Scientist: The target is the bacterial HTH-type transcriptional repressor CarH, with this sequence: MRRSPLYNGGSMSIGAVSALTGVEVHTLRYWEKEFSEFLKPKRTGGKQRRYSADDVTLILEIKRLLKQEMYSIAGARRVLAQSYRDSTSARTAA

The starting minibinder is: GLELWPDEELYRLAGRFARALSEMRRLSTDGAERAEIARHKTFLIRMVRVYKRHKRAGEREDERAIRNLLVTVLADLEEYAREFRRRMAQ

Predicted structure:
């Protein structure tokens, strides 16, 4: 039995995500392309993008890296890739 | 859990966490940590504001999704605050 069904909770439109993150819609579309290995919003019927809670968290991290830390796109990708590897490795570390 | 709470109770809880995050930021002496705490607070406040806006507009799918996110974030912030307090007690 699953402890939490929140993974299958609702999804957010690009407009809602824009409002939540303060990132303009056209920038979100650009980041979807530039960070496609991490940011993969689902498409439901009608081709509308639907963003998960994890997608919103990732968008906020991308915003921080590019706008506050002044990383290039390539640099931000490296940081995100390292974070993913660290997350996976932390499960097996003593 | 929190997903079953009335909206007004969630708003009250969010208010309590916003104040707790302000206090945690005041107590923190690490610049990166202070910035992180500030980001959590900013996102929490924005999330409640956006939730109320979508609810008023009758945008049911977005409203539901934002509410689910709010519930998730509040649970995460509870653990975050608990860990902060544990560390400060050492």
């Amino acid at each position: 039995m699953r402890r939490s069904p929140l993974y299958n909770g609702g999804s957010m439109s690009i407009g809602a995500v824009s409002a939540l993150t303060g990132v303009e819609v056209h920038t979100l579309r650009y980041w979807e392309k530039e960070f496609s290995e991490f940011l993969k919003p689902k498409r439901t019927g009608g081709k509308q993008r639907r963003y998960s809670a994890d997608d919103v968290t990732l968008i906020l991290e991308i915003k921080r890296l590019l706008k506050q830390e002044m990383y290039s796109i390539a640099g931000a990708r490296r940081v995100l890739a390292q974070s993913y590897r660290d997350s996976t490795s932390a499960r097996t570390a003593a | 859990g929190l997903e079953l709470w009335p909206d007004e109770e969630l708003y009250r809880l969010a208010g309590r966490f916003a104040r707790a995050l302000s206090e945690m930021r005041r107590l923190s002496t690490d610049g990166a940590e202070r910035a992180e705490i500030a980001r959590h607070k900013t996102f929490l406040i924005r999330m409640v504001r956006v939730y109320k806006r979508h609810k008023r507009a009758g945008e049911r799918e977005d409203e539901r999704a934002i509410r689910n996110l709010l519930v998730t974030v509040l649970a995460d912030l509870e653990e975050y605050a608990r860990e902060f307090r544990r560390r400060m007690a050492q």

All structures and binding effects here are computed estimates that experiments would need to confirm.

What does D62F+A65Q do to the binder in the first round?

Colleague: Predicted binding is greatly reduced. The binder's D62 hydrogen-bonds to the side chain and backbone of target S13, touches A16 and forms a salt bridge with R50, while its A65 lies against target G10, S11 and M12. The variant has no reliable pose. Phenylalanine cannot supply those polar bonds, and glutamine may crowd the loop, so either could be responsible.

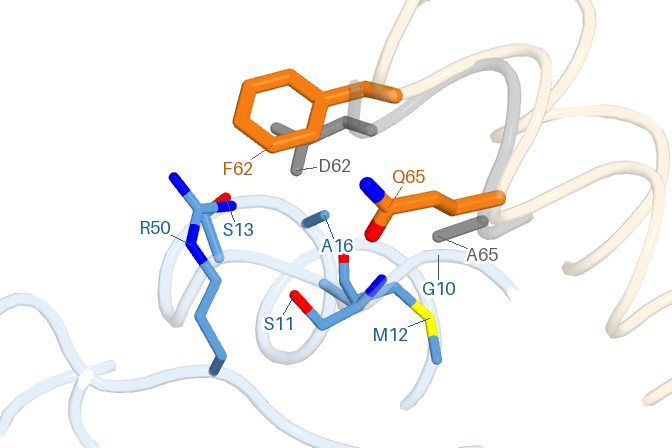
D62F+A65Q overlaid on the parent pose near target G10 to S13, A16 and R50, with old side chains gray, new ones orange and target residues blue. Only one of the repeated predictions is pictured each time, with dashes for its possible hydrogen bonds; the text follows the consensus of the predictions, so the two can differ.

Scientist: How about R39L+V50T+D62V?

Colleague: That is predicted to be very damaging, and the binder's placement becomes uncertain. In the parent sequence, R39 rests against target R64, and V50 against target A19 and L20. Valine at 62 is closer in size to aspartate but has no carboxylate for target S13 and R50, a plausible cause among the three replacements.

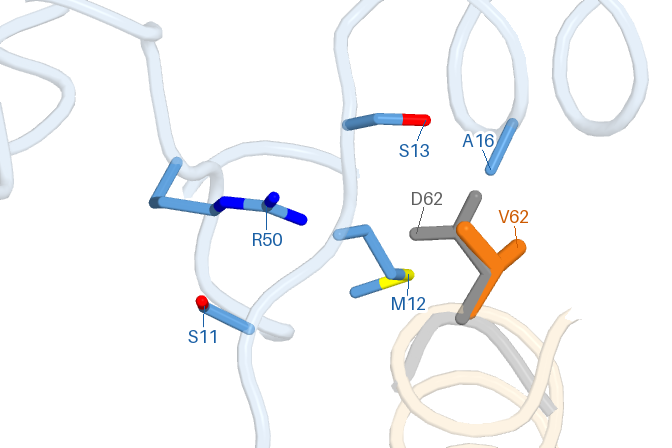
D62V superimposed on the parent pose, with target S11, M12, S13, A16 and R50.

Scientist: What happens with Y11F+T72S?

Colleague: Predicted binding is improved, and this becomes the parent sequence. Y11F removes a hydroxyl from the binder's first helix, and T72S a methyl from its third. Neither position touches the target consistently, before or after. Binder E61 now packs against target R50 as well as pairing with its charge, but the contacts don't reveal how either replacement helps.

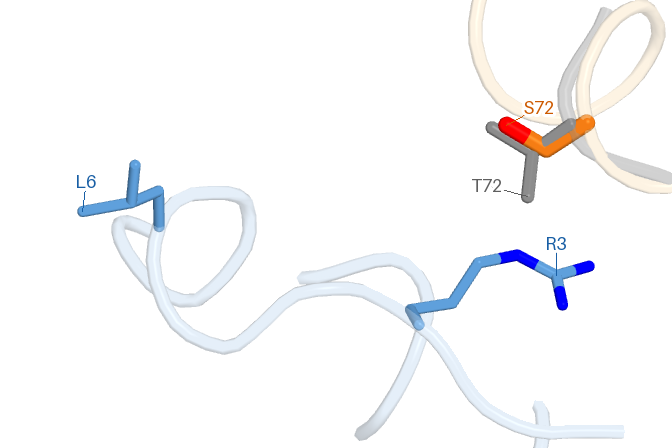
T72S with target R3 and L6.

Scientist: And R46S+R53M+D62R on that background?

Colleague: The combination is predicted to be severely damaging, with no dependable bound arrangement. Binder R46 normally leans on target L20, near K63, and serine is much shorter. Binder R53 only grazes target A19. D62R reverses the charge facing target R50, so it could turn attraction into repulsion.

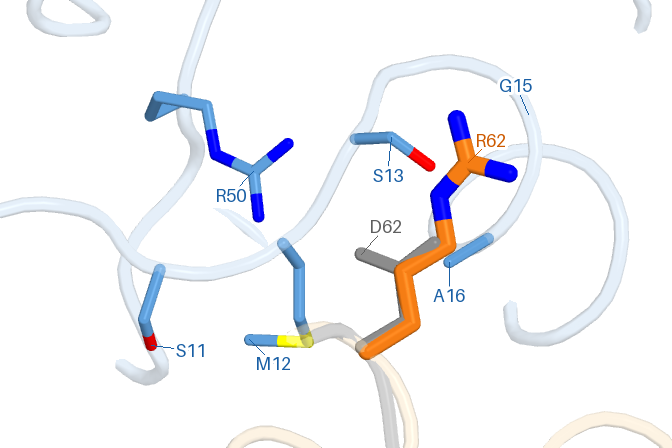
D62R placed on the parent pose, with target S11, M12, S13, G15, A16 and R50.

Scientist: What comes of M47Y+H54I+D76Y?

Colleague: Predicted binding is sharply reduced. Y47 keeps methionine's contact with target L20, and Y76 packs against target R2, which aspartate only brushed. However, I54 loses histidine's contact with target A16, and binder F43 loses target V56. The bulky ring at 47 may disturb its neighbor on the second helix, though the loss at 54 could matter as much.

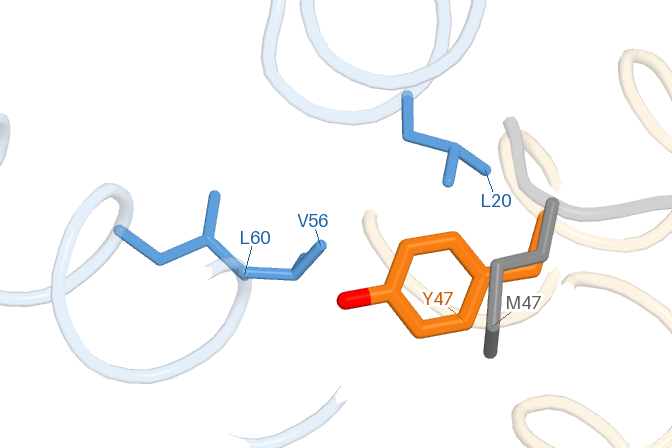
M47Y with target L20, V56 and L60.

Scientist: Where does V50Y+D62F+N68S leave us?

Colleague: With greatly reduced predicted binding and an unresolved pose. Binder N68 has no stable target contact to lose. Tyrosine may be too large for valine's place against target A19 and L20, but D62F also removes the groups that bond to target S13 and R50, so this round cannot establish a size limit at 50.

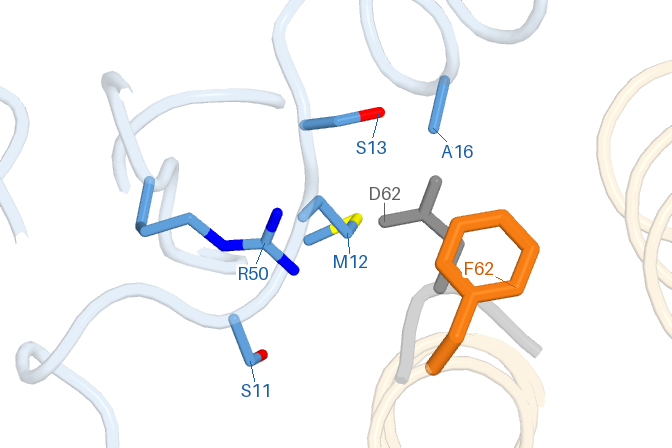
D62F overlaid on the parent pose, with target S11, M12, S13, A16 and R50.

Scientist: What is the prediction for R46E+M47A?

Colleague: It is predicted to be highly damaging, and no trustworthy pose emerges. Both original side chains pack against target L20. Glutamate might seem a better neighbor for target K63, but arginine's long aliphatic stem also provides packing. Shortening both residues may leave L20 poorly covered.

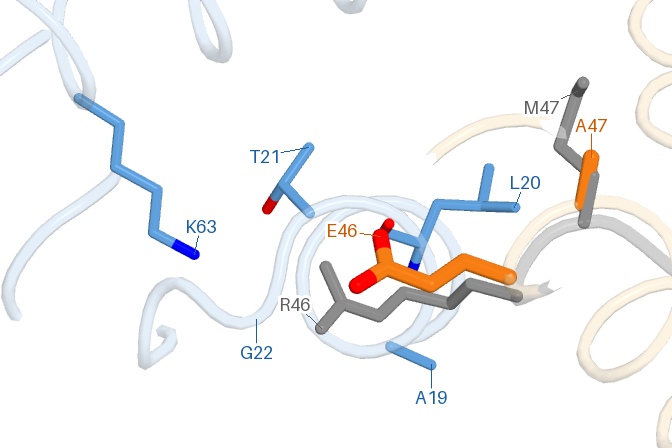
R46E+M47A superimposed on the parent pose, with target A19 to G22 and K63.

Scientist: And R46E+E61D?

Colleague: Predicted binding is again heavily reduced, with the binder's position undetermined. M47 remains, so R46E is the replacement shared with the previous round, which casts suspicion on it. Still, E61D shortens the side chain that packs and forms a salt bridge with target R50, and that might be costly too.

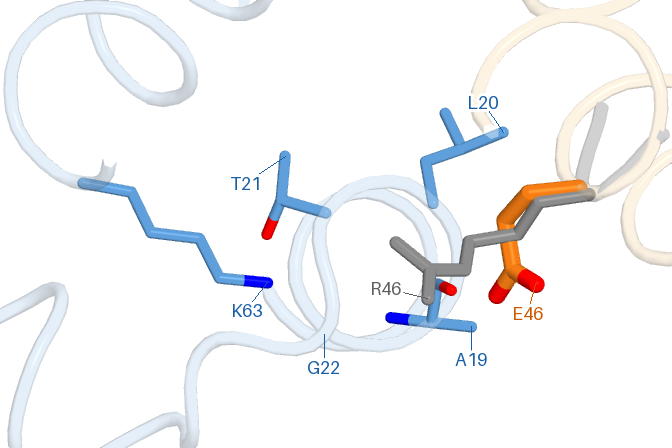
R46E placed on the parent pose, with target A19 to G22 and K63.

Scientist: How does R39W+D62F+D76Q fare?

Colleague: It is predicted to be strongly damaging, leaving no convincing pose. In the parent sequence, R39 lies against target R64 and hydrogen-bonds to Q68, which rigid tryptophan may not reproduce. Binder D76 hardly reaches target R2. D62F again gives up the carboxylate, the common feature of every replacement at 62 so far.

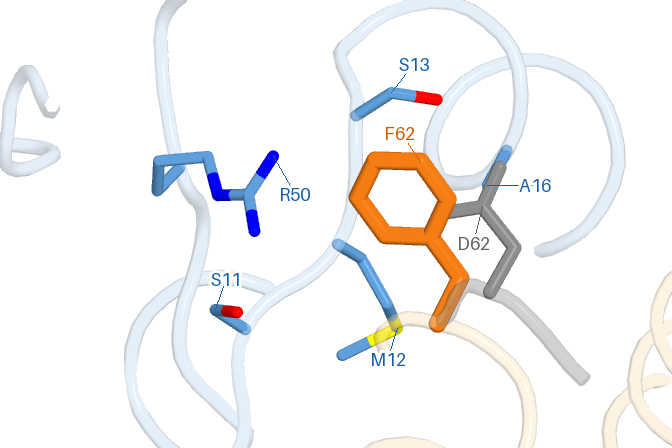
D62F with target S11, M12, S13, A16 and R50.

Scientist: What about E61A+D62I+L77M?

Colleague: Predicted binding is reduced by a wide margin, and the complex cannot be placed reliably. Binder L77 has no persistent target contact. E61 and D62 both form salt bridges with target R50, so these nonpolar replacements probably leave that arginine without an acidic partner, besides removing the bonds to S13.

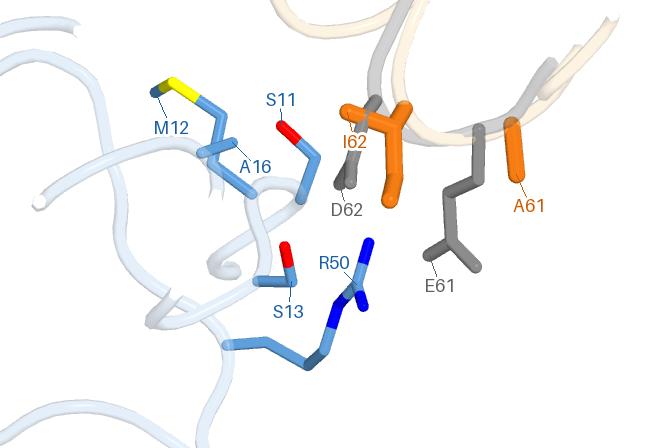
E61A+D62I overlaid on the parent pose, with target S11, M12, S13, A16 and R50.

Scientist: What does E9Q+H40N+H54Y bring?

Colleague: This set is predicted to be advantageous and is carried forward. Binder position 9 stays clear of the target, and N40 gives up histidine's faint touch on target M1. Y54 keeps the packing on target A16 and adds a hydrogen bond to its backbone. Tyrosine offers a ring and a far-reaching hydroxyl, both absent from the earlier isoleucine. That is the likeliest explanation, although H54Y is not isolated.

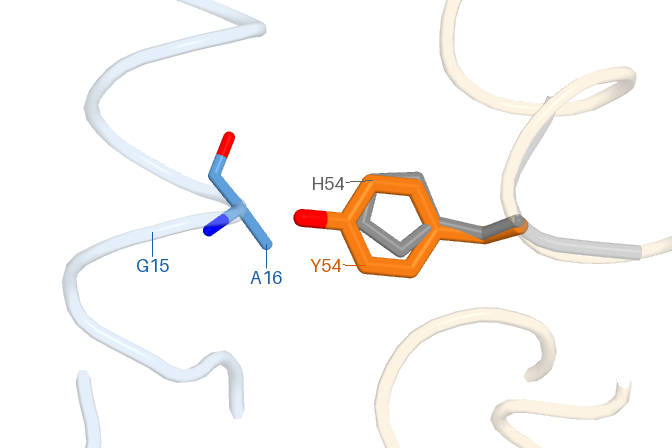
H54Y with target G15 and A16.

Scientist: And M47A+V50T+V73T?

Colleague: Predicted binding is improved, making this the new parent sequence. A47 only skims target L20, T50 keeps valine's contacts with target A19 and L20, and position 73 remains without a steady contact. Elsewhere, binder R46 gains target T21 and binder L69 gains target L20, while D62 loses its packing on target A16. A smaller residue at 47 may let the helices settle differently.

M47A and V50T both appeared earlier in damaging combinations, so those outcomes probably owed more to the accompanying replacements, though the background has also changed.

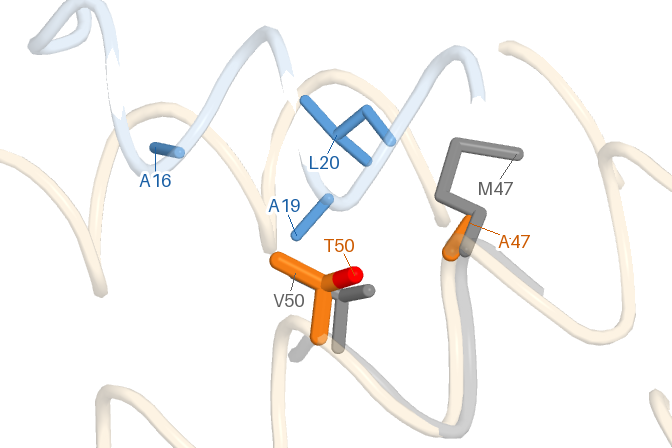
M47A+V50T with target A16, A19 and L20.

Scientist: What follows from A47T+D76T?

Colleague: The pair is predicted to be tolerated, with no clear gain, so the parent sequence stays. T47 restores packing on target L20, while neither residue at 76 holds a target contact. More contact from position 47 apparently need not help.

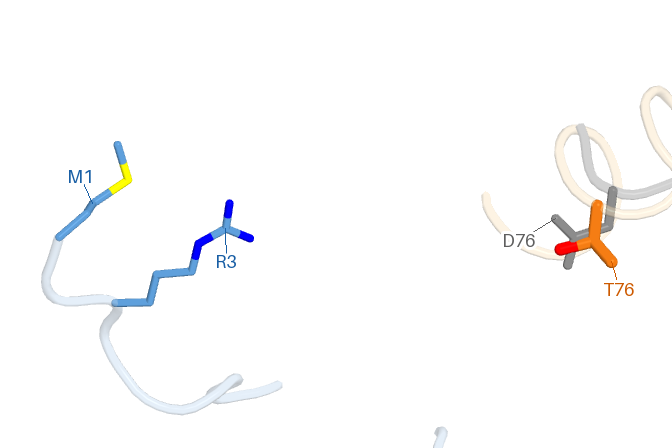
D76T with target M1 and R3.

Scientist: How does R39Y+D76E compare?

Colleague: Predicted binding is reduced, though less drastically than in the earlier losses. Y39 loses arginine's packing on target R64 and its hydrogen bond to Q68. E76 gains a hydrogen bond to the backbone of target S4, but the pair is still a net loss. Arginine's reach and bonding seem worth the nearby like charge.

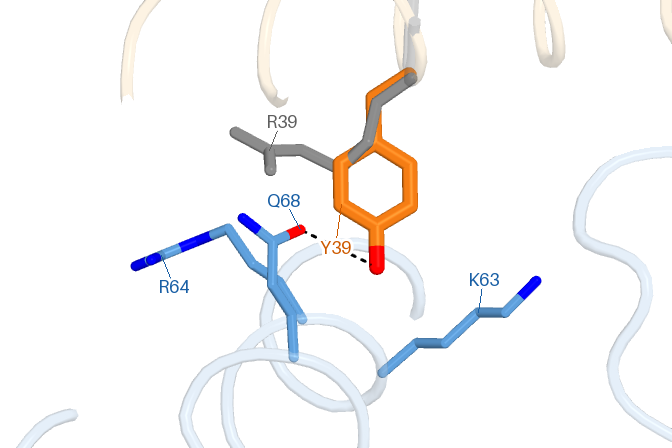
R39Y with target K63, R64 and Q68.

Scientist: What about I66F+L69M+S72F?

Colleague: That is predicted to be very damaging, with no well-defined pose. Along the binder's third helix, I66 packs against target M12 and L20, L69 against L20, and S72 now against L6. The replacements are all hydrophobic, but two new rings and a longer chain may overfill this surface. Their separate effects are unknown.

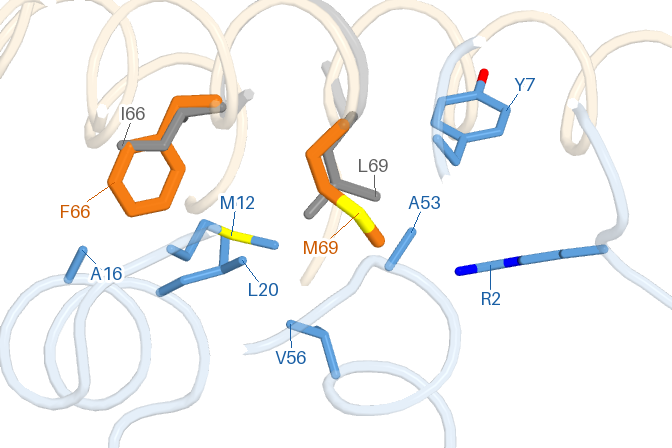
I66F+L69M superimposed on the parent pose, with target R2, Y7, M12, A16, L20, A53 and V56.

Scientist: And Q9E+F17L+R53E?

Colleague: Predicted binding is essentially unchanged, and the parent sequence is retained. Binder positions 9 and 17, on the first helix, have no lasting target contact either way. E53 loses only arginine's marginal touch on target A19, which may be why the charge reversal is tolerated. Restoring E9 without evident cost also suggests E9Q contributed little earlier.

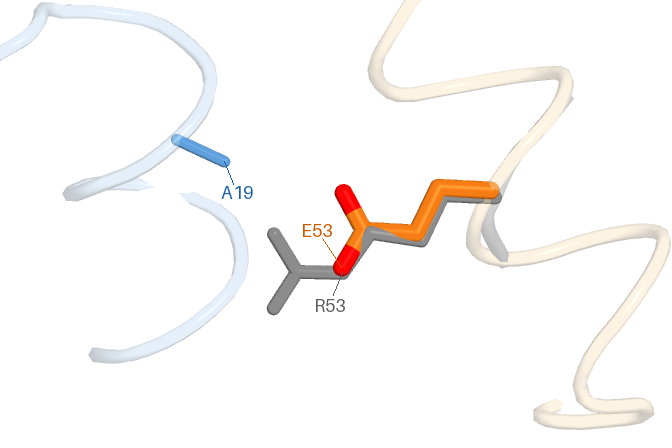
R53E with target A19.

Scientist: Which design is best overall?

Colleague: The one carrying E9Q+Y11F+H40N+M47A+V50T+H54Y+T72S+V73T. Its predicted binding is greatly improved over the start, and its interface is modelled with confidence. Its sequence is: GLELWPDEQLFRLAGRFARALSEMRRLSTDGAERAEIARNKTFLIRAVRTYKRYKRAGEREDERAIRNLLVSTLADLEEYAREFRRRMAQ

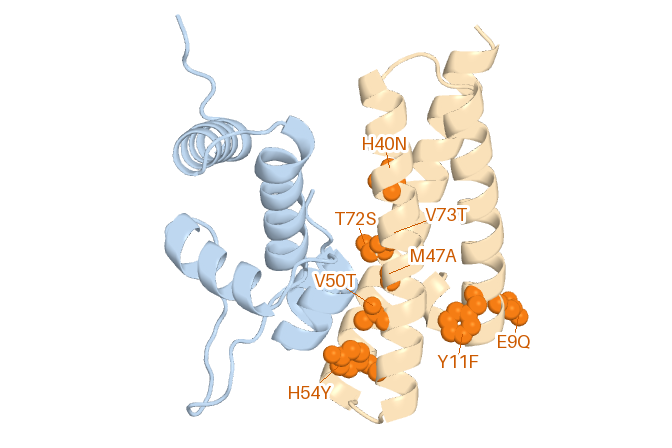
The whole final complex, with the target pale blue, the binder pale orange and side chains that differ from the start shown as orange spheres.

Scientist: So what does this target want from a binder?

Colleague: The predictions favor a polar anchor beside a closely fitted hydrophobic patch. The anchor is acidic: binder E61 and D62 pair with target R50 and hydrogen-bond to target S11 and S13, respectively. Small A65 lies against the same loop.

The patch centers on target L20, covered by binder F43, R46, T50, I66 and L69, with F43 also reaching target V56 and L60. Alanine or threonine suits binder position 47, and serine suits 72. At the edges, the predictions favor tyrosine at 54 for target A16, and arginines at 39 and 46 despite nearby positive charges.

Since every round combines replacements, these preferences are inferences. They argue against removing the carboxylate at 62, shortening 46 or 61, giving up R39, and putting large rings at 47, 50, 66 or 72.